Mutating a nanobody against an HPr domain

The site on this HPr domain-containing protein from Coriobacteriaceae posed a problem of mixed chemistry. Its helices exposed alanines, valines and methionines, with charged arginines and an aspartate close by, so a binder had to cover nonpolar surface while accommodating groups that prefer water. All structures and binding effects described here were computed by a model, and none is an experimental finding.

Target sequence: MVEFTHVVQGRAGLHARPVAEICSFAGSYDGKITLAFSGQTVSTTDVMGVMGLGARQGDELRFSVEGPDEQSTADRLRAKLESCL

Starting nanobody: EVQLVESGGGLVQPGRSLTLSCAASGFTLSNDVSGWYRQAPGKQRELVAAILDGYTFYADSVKGRFTISRDNAKNSIYLQMNSLRPEDTALYYCAIAIVRRGPDGGTKSYLYWGQGTQVTVSS

The predicted pose of the binder on its target:
Amino acid sequence: MVEFTHVVQGRAGLHARPVAEICSFAGSYDGKITLAFSGQTVSTTDVMGVMGLGARQGDELRFSVEGPDEQSTADRLRAKLESCL
Amino acid sequence: EVQLVESGGGLVQPGRSLTLSCAASGFTLSNDVSGWYRQAPGKQRELVAAILDGYTFYADSVKGRFTISRDNAKNSIYLQMNSLRPEDTALYYCAIAIVRRGPDGGTKSYLYWGQGTQVTVSS
């Protein structure tokens, strides 16, 4: 299991576009990716749950990647977050 | 006020099809995240399908059988359910996430839910 954090950079926060990109990334992975914020943890298979976290610019999100090739998957996910969120 | 009204549920035999509809009012569908959840007795509510920004998402248990669609002109969201199984028996909820200004002036997402429509798949 690989865990890391990402601070939301975009002024629009965790809105539909970055949520779609995160959940699409996670849908191609044969393991589990979860996202935690403000005491709530959701699976990235629950697109509406991810939207509902309501994270904004400056908020810290915790990601957990567990499964095959988890380190390389976490590295790729981190890069995607830096480009879209 | 945002309201979501589901319809199209019912009792059907295994292998049959149903189309669920969700009519939205008090809000115009656009780039929002829309989805269907279901909850069977004694189980947690689970995401069935979602549609956002050109992407569709499905639970593994329904892939290839269910199709979500959205018709912005009718302000409605649909779930086509084919090859229904007894395991699909549940109360089905429509949900949308709406982007609004938060209390501090930033942008925030809010979820809204319908009342649910019952789907029962039984011989």
């Amino acid at each position: 299991m690989v865990e890391f954090t990402h601070v939301v950079q975009g002024r629009a926060g965790l809105h539909a576009r970055p949520v779609a990109e995160i959940c699409s990334f996670a849908g191609s992975y044969d393991g589990k990716i979860t996202l935690a914020f403000s005491g709530q943890t959701v699976s990235t298979t629950d697109v509406m749950g991810v939207m509902g976290l309501g994270a904004r610019q400056g908020d810290e999100l915790r990601f957990s990647v567990e499964g095959p090739d988890e380190q390389s998957t976490a590295d790729r996910l981190r890069a995607k977050l830096e480009s879209c969120l | 006020e945002v309201q979501l009204v589901e319809s199209g549920g019912g009792l059907v035999q295994p292998g049959r099809s149903l189309t669920l509809s969700c009519a939205a009012s008090g809000f115009t569908l656009s780039n929002d995240v829309s989805g269907w959840y279901r909850q069977a007795p004694g189980k947690q509510r689970e995401l069935v399908a979602a549609i956002l920004d050109g992407y569709t998402f499905y639970a593994d248990s329904v892939k290839g059988r269910f199709t979500i669609s959205r018709d912005n002109a009718k302000n409605s969201i649909y779930l086509q359910m084919n090859s229904l199984r007894p395991e699909d028996t549940a109360l089905y909820y429509c949900a949308i996430a709406i982007v609004r200004r938060g209390p501090d002036g930033g942008t925030k997402s809010y979820l809204y839910w319908g009342q649910g429509t019952q789907v029962t798949v039984s011989s």

Residues are numbered sequentially along each chain, without an antibody numbering scheme. At the outset, the binder's CDR2 lay against the target's A16 to S24 stretch and V47, framework Y37 hydrogen-bonded to target D46, and CDR3 reached target M48, M51 and R56. Each variant was built on and compared with the current lead, initially this nanobody.

1. The predicted effect of N31D/T56P/A97S on binding was detrimental. Binder A97 had rested against target M51, while binder N31 only grazed target A16 and binder T56 had no stable contact. Serine may have been a poor neighbor for methionine, or proline may have strained CDR2, but the variant could not be placed reliably and the cause remained open.

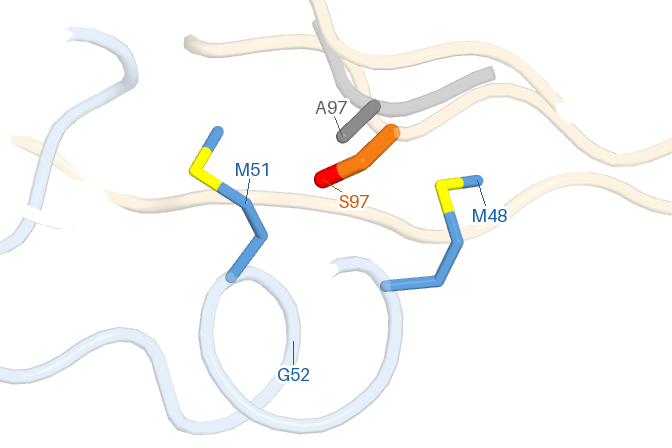
A97S beside target M48, M51 and G52, with the old side chain gray, the new one orange and target residues blue. The close-ups each come from a single predicted structure, whose polar contacts are dashed; the text goes by what most predictions agree on, which may be fewer bonds.

2. L52W/D53W/A97Y brought a decline in computed affinity from the current lead. Binder L52 had fitted among target A16, V19, A20 and V47, and binder D53 had formed a salt bridge with target R17. The mutations removed that acid and put three large rings at contacting positions. Crowding was plausible, although no dependable pose emerged to show it.

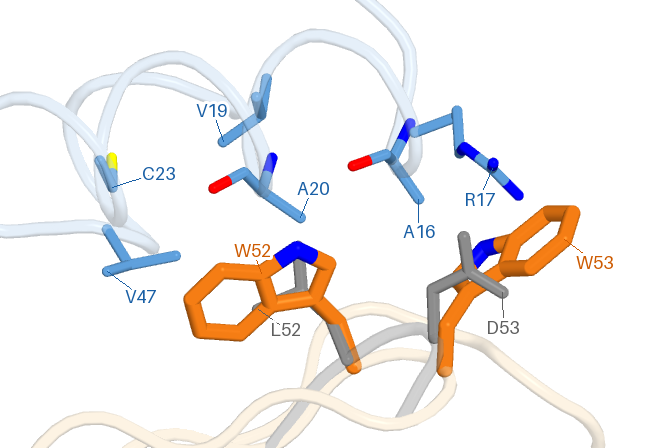
L52W and D53W, overlaid on the earlier design's pose, with target A16, R17, V19, A20, C23 and V47.

3. Given I96F/D104Q, modelled binding stayed about level, and the current lead was kept. Binder position 104 exchanged a salt bridge with target R56 for a hydrogen bond, suggesting that its charge was dispensable. Binder F96 only brushed target M48, as isoleucine had. Three binder residues also lost contact with target V47, without an evident net cost.

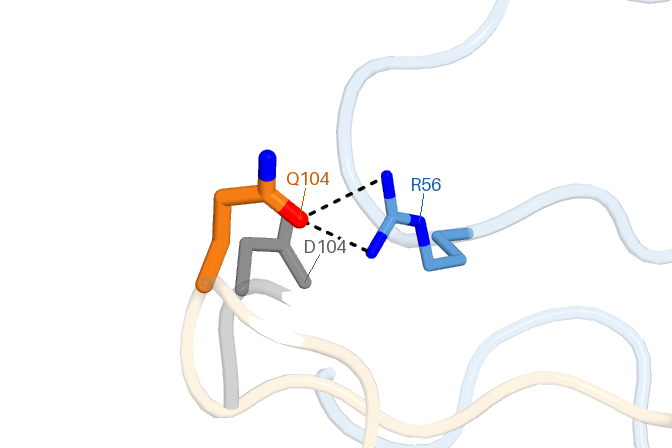
D104Q beside target R56.

4. The computed verdict on G35D/Y55F was greatly reduced binding. Binder G35 had sat at the edge of target M48, and binder Y55 had lain against target A20 and S24. Aspartate may have forced a charge into a cramped, nonpolar space, whereas phenylalanine merely removed a hydroxyl. With the pose uncertain, however, the two effects could not be separated.

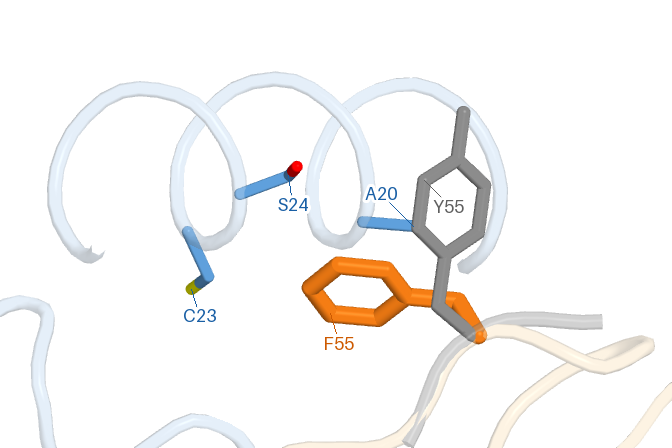
Y55F, overlaid on the earlier design's pose, with target A20, C23 and S24.

5. The prediction flagged A50I/K108Y as a possible affinity loss. Binder A50 had already reached target V47 with a single methyl group, so the branched isoleucine may have lacked room. Binder K108 had only skimmed target G54. The model could not settle where either new side chain lay against the target.

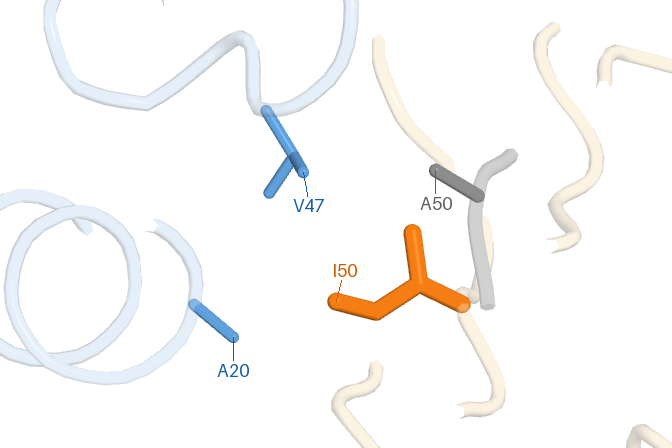
A50I beside target A20 and V47.

6. With A50I/D53Q, the nanobody was expected to bind the target worse. Neutral glutamine could not preserve the salt bridge to target R17, and again no reliable pose was found. A second loss involving A50I was consistent with tight space beside target V47, although that mutation was never tested alone.

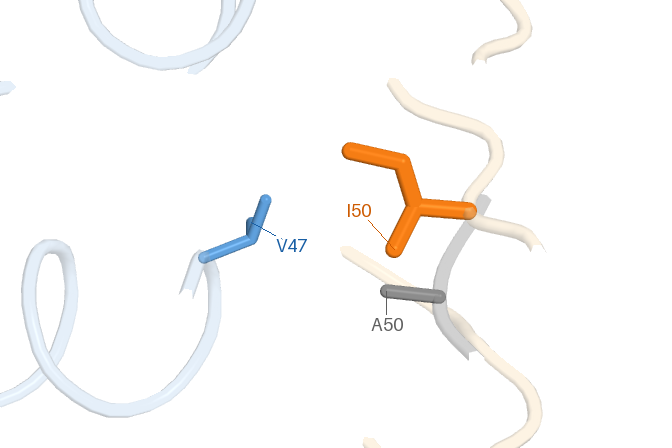
A50I beside target V47.

7. The predicted effect of V33A/S34T/V99Q was strongly favorable, and this variant became the current lead. Binder V33 had touched target A16, M48 and M51, whereas alanine touched only M48. Binder Q99 made a hydrogen bond to the backbone of target A12, where valine had offered no stable contact, and binder T34 stayed peripheral. CDR2 contacts also rearranged, with binder L52 gaining target M51 but losing A16 and A20. A smaller residue at 33 may have let the surfaces settle together while glutamine added a polar anchor, but the credit belonged to the set.

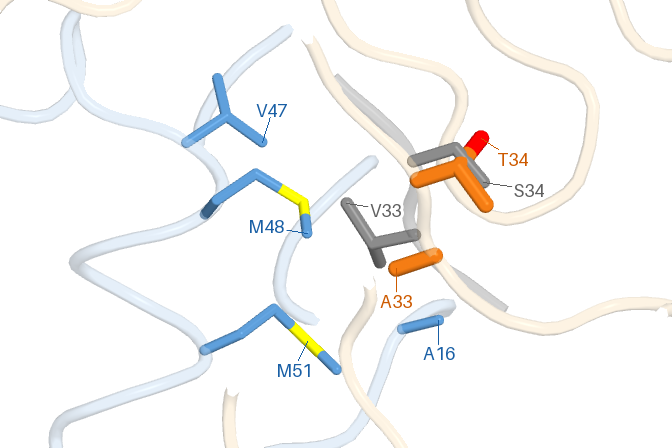
V33A and S34T with target A16, V47, M48 and M51.

8. D53E/G102L improved on the current lead in computed affinity and was carried forward. Binder E53 retained the salt bridge to target R17 and the packing against A16 and R17, and also reached A20. Glutamate's extra methylene plausibly covered more of the helix while preserving the charge pair. Binder L102 came only lightly against target R56, though it too may have contributed. Elsewhere, binder L52 regained target A16 and A20.

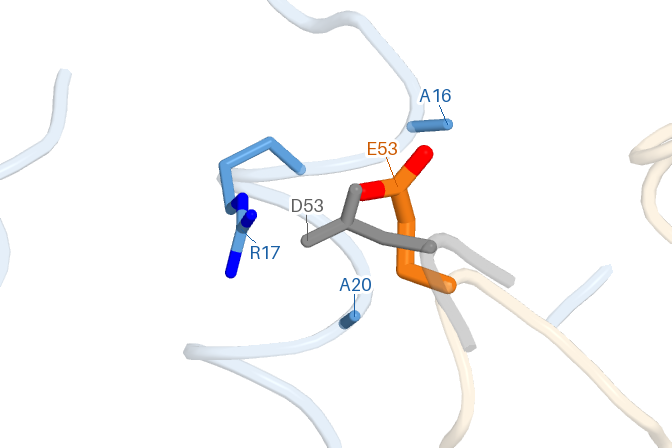
D53E with target A16, R17 and A20.

9. Given F57I/A97I, modelled binding dropped sharply. The ring of binder F57 had spanned target A20, C23, S24 and V47, but isoleucine reached only V47. Binder I97 packed against target M48 and M51, which alanine had merely grazed in the current lead. Any benefit there was apparently outweighed, perhaps by the loss of a flat ring that bridged two helices.

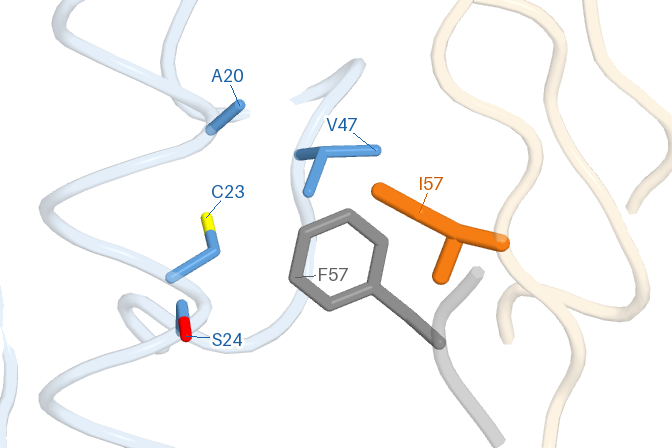
F57I with target A20, C23, S24 and V47.

10. The computed verdict on F57Q/I96F/G105D was much weaker binding. Binder Q57 gave up the ring's packing for hydrogen bonds to the backbone of target T45 and V47. Binder F96 and D105 made only glancing contacts, and I96F had already appeared in a neutral variant, so position 57 was the likeliest cause. Interface hydrogen bonds replace bonds to water and often repay less than buried nonpolar surface does.

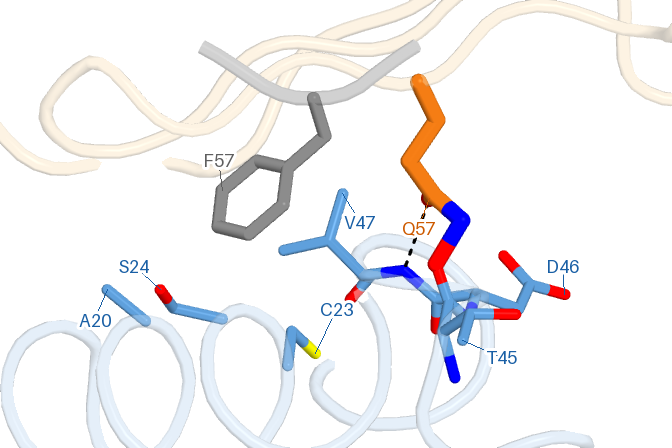
F57Q with target A20, C23, S24, T45, D46 and V47.

11. The prediction flagged A97L/L111M as a possible affinity gain, and the variant became the current lead. Binder L97 packed against target M51 and G52, where alanine had made little contact, while binder M111 kept target M48 and released G52. Leucine probably filled nonpolar space beside the methionines. The whole pose also shifted, bringing binder Y55 against target A16, so the gain could not be assigned to one side chain.

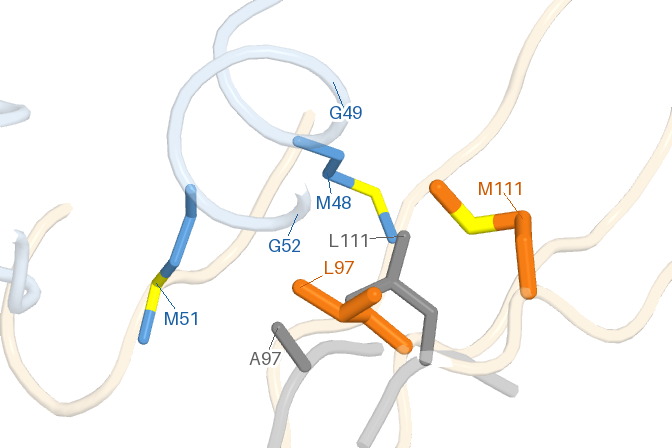
A97L and L111M with target M48, G49, M51 and G52.

12. With Y55M/G106R, the nanobody was expected to bind about equally well, and the current lead stayed. Binder Y55 had covered target A16, R17 and A20, and methionine still covered both alanines. Binder R106 found no lasting partner. A sizeable nonpolar side chain thus seemed sufficient at position 55, even without a ring.

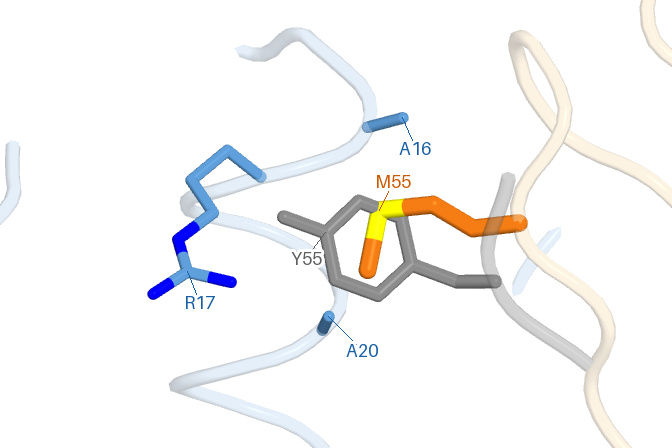
Y55M with target A16, R17 and A20.

13. The predicted effect of Y55Q/G105D/M111G was unfavorable. Binder Q55 only brushed target A20 and S24, and glycine at binder position 111 gave up the contact with target M48. Binder D105 gained a salt bridge to target R11 in place of glycine's backbone hydrogen bond to target R56. The new charge pair apparently could not offset lost packing at two positions.

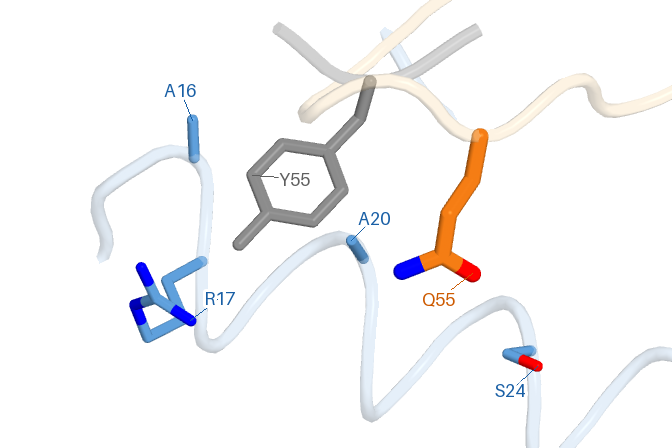
Y55Q with target A16, R17, A20 and S24.

14. T34S/Y55S fell below the current lead in computed affinity. Binder position 34, restored to its starting serine, remained marginal to target M48, whereas binder S55 lost the tyrosine's hold on target A16, R17 and A20. Alongside the methionine and glutamine variants, this suggested that position 55 needed both reach and nonpolar surface.

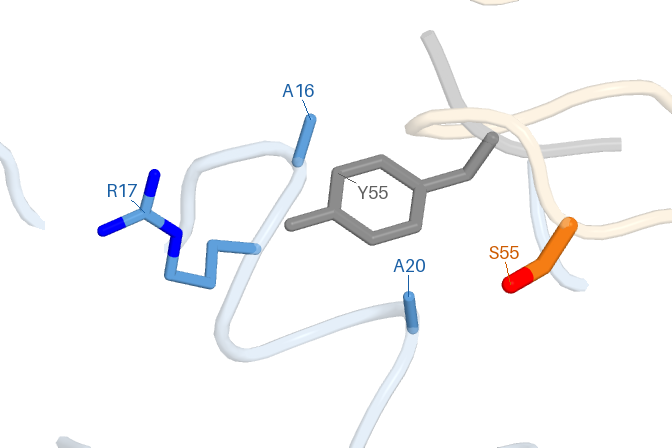
Y55S with target A16, R17 and A20.

15. Given T34I/F57V, modelled binding dropped. Binder V57 touched target A20 and V47, just as phenylalanine did in the shifted pose, and binder I34 remained peripheral, so these contacts did not explain the loss. Valine may have buried less of the same surface. Binder L47 also lost its contact with target D46.

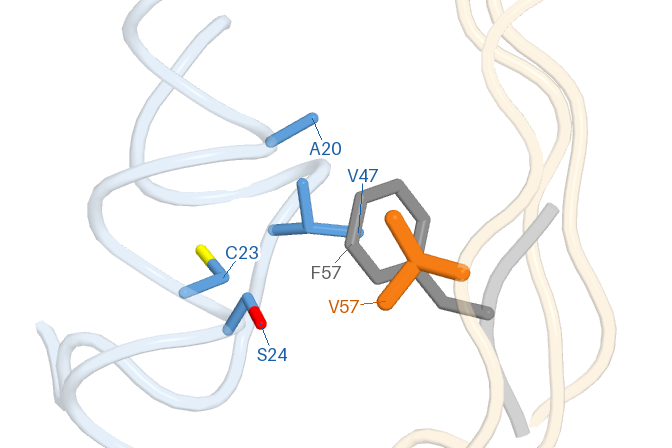
F57V with target A20, C23, S24 and V47.

16. The computed verdict on F57W/I96W/M111H was reduced binding. Binder W57 kept target V47 but contacted T45 instead of A20. The more polar binder H111 only skimmed target M48 and G52, and binder W96 added no firm contact. Tryptophan may have fitted less well between the helices, although weaker packing at position 111 was an equally reasonable explanation.

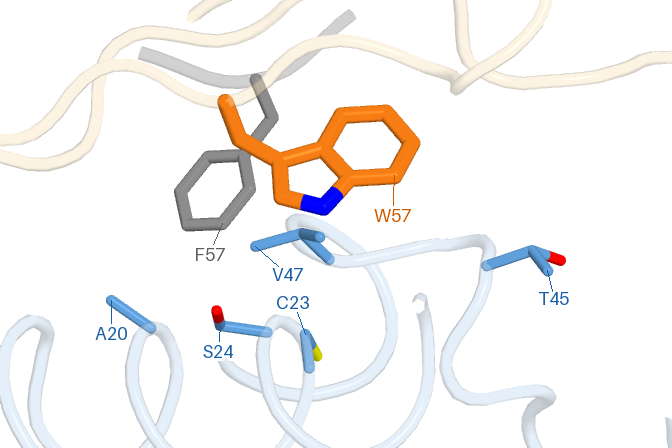
F57W with target A20, C23, S24, T45 and V47.

The best design was variant 11, which carried V33A/S34T/D53E/A97L/V99Q/G102L/L111M. It was predicted to bind far better than the starting nanobody, with a confidently modelled interface.

Final sequence: EVQLVESGGGLVQPGRSLTLSCAASGFTLSNDATGWYRQAPGKQRELVAAILEGYTFYADSVKGRFTISRDNAKNSIYLQMNSLRPEDTALYYCAILIQRRLPDGGTKSYMYWGQGTQVTVSS

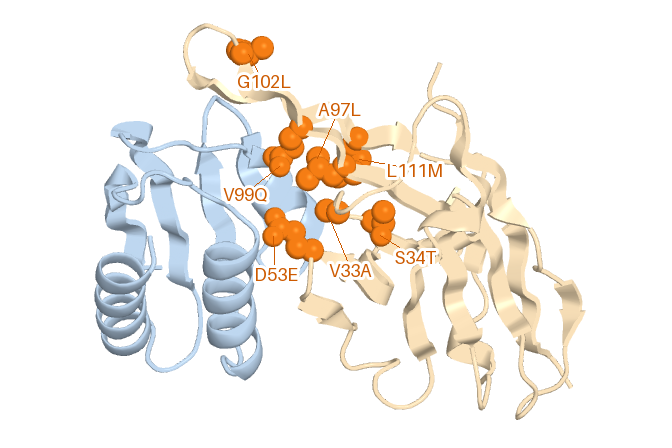
The final complex, with the target pale blue, the binder pale orange and side chains that differ from the start as orange spheres.

For this target, the predictions favored fitted nonpolar packing with polar contacts around it. In the binder's CDR2, L52, Y55 and F57 covered the target's A16 to A20 stretch and V47. Position 57 did best as phenylalanine, position 55 accepted tyrosine or methionine, and position 50 stayed small. Glutamate was favored at 53, although its salt bridge to target R17 did not persist in the final pose. Binder L97 and M111 covered target M51 and M48, and a small alanine at binder position 33 accompanied the largest gain.

Around that core, binder Y37 hydrogen-bonded to target D46, binder Q99 and S109 to the backbone of target M51 and G52, and the backbone of binder G105 to target R56. The predictions disfavored variants that replaced binder F57, put serine or glutamine at 55, enlarged 50 or 52, removed the acid at 53, placed a charge at 35 or weakened packing at 111. Because mutations always came in groups, each preference remained an inference, best supported at the repeatedly varied positions 55 and 57.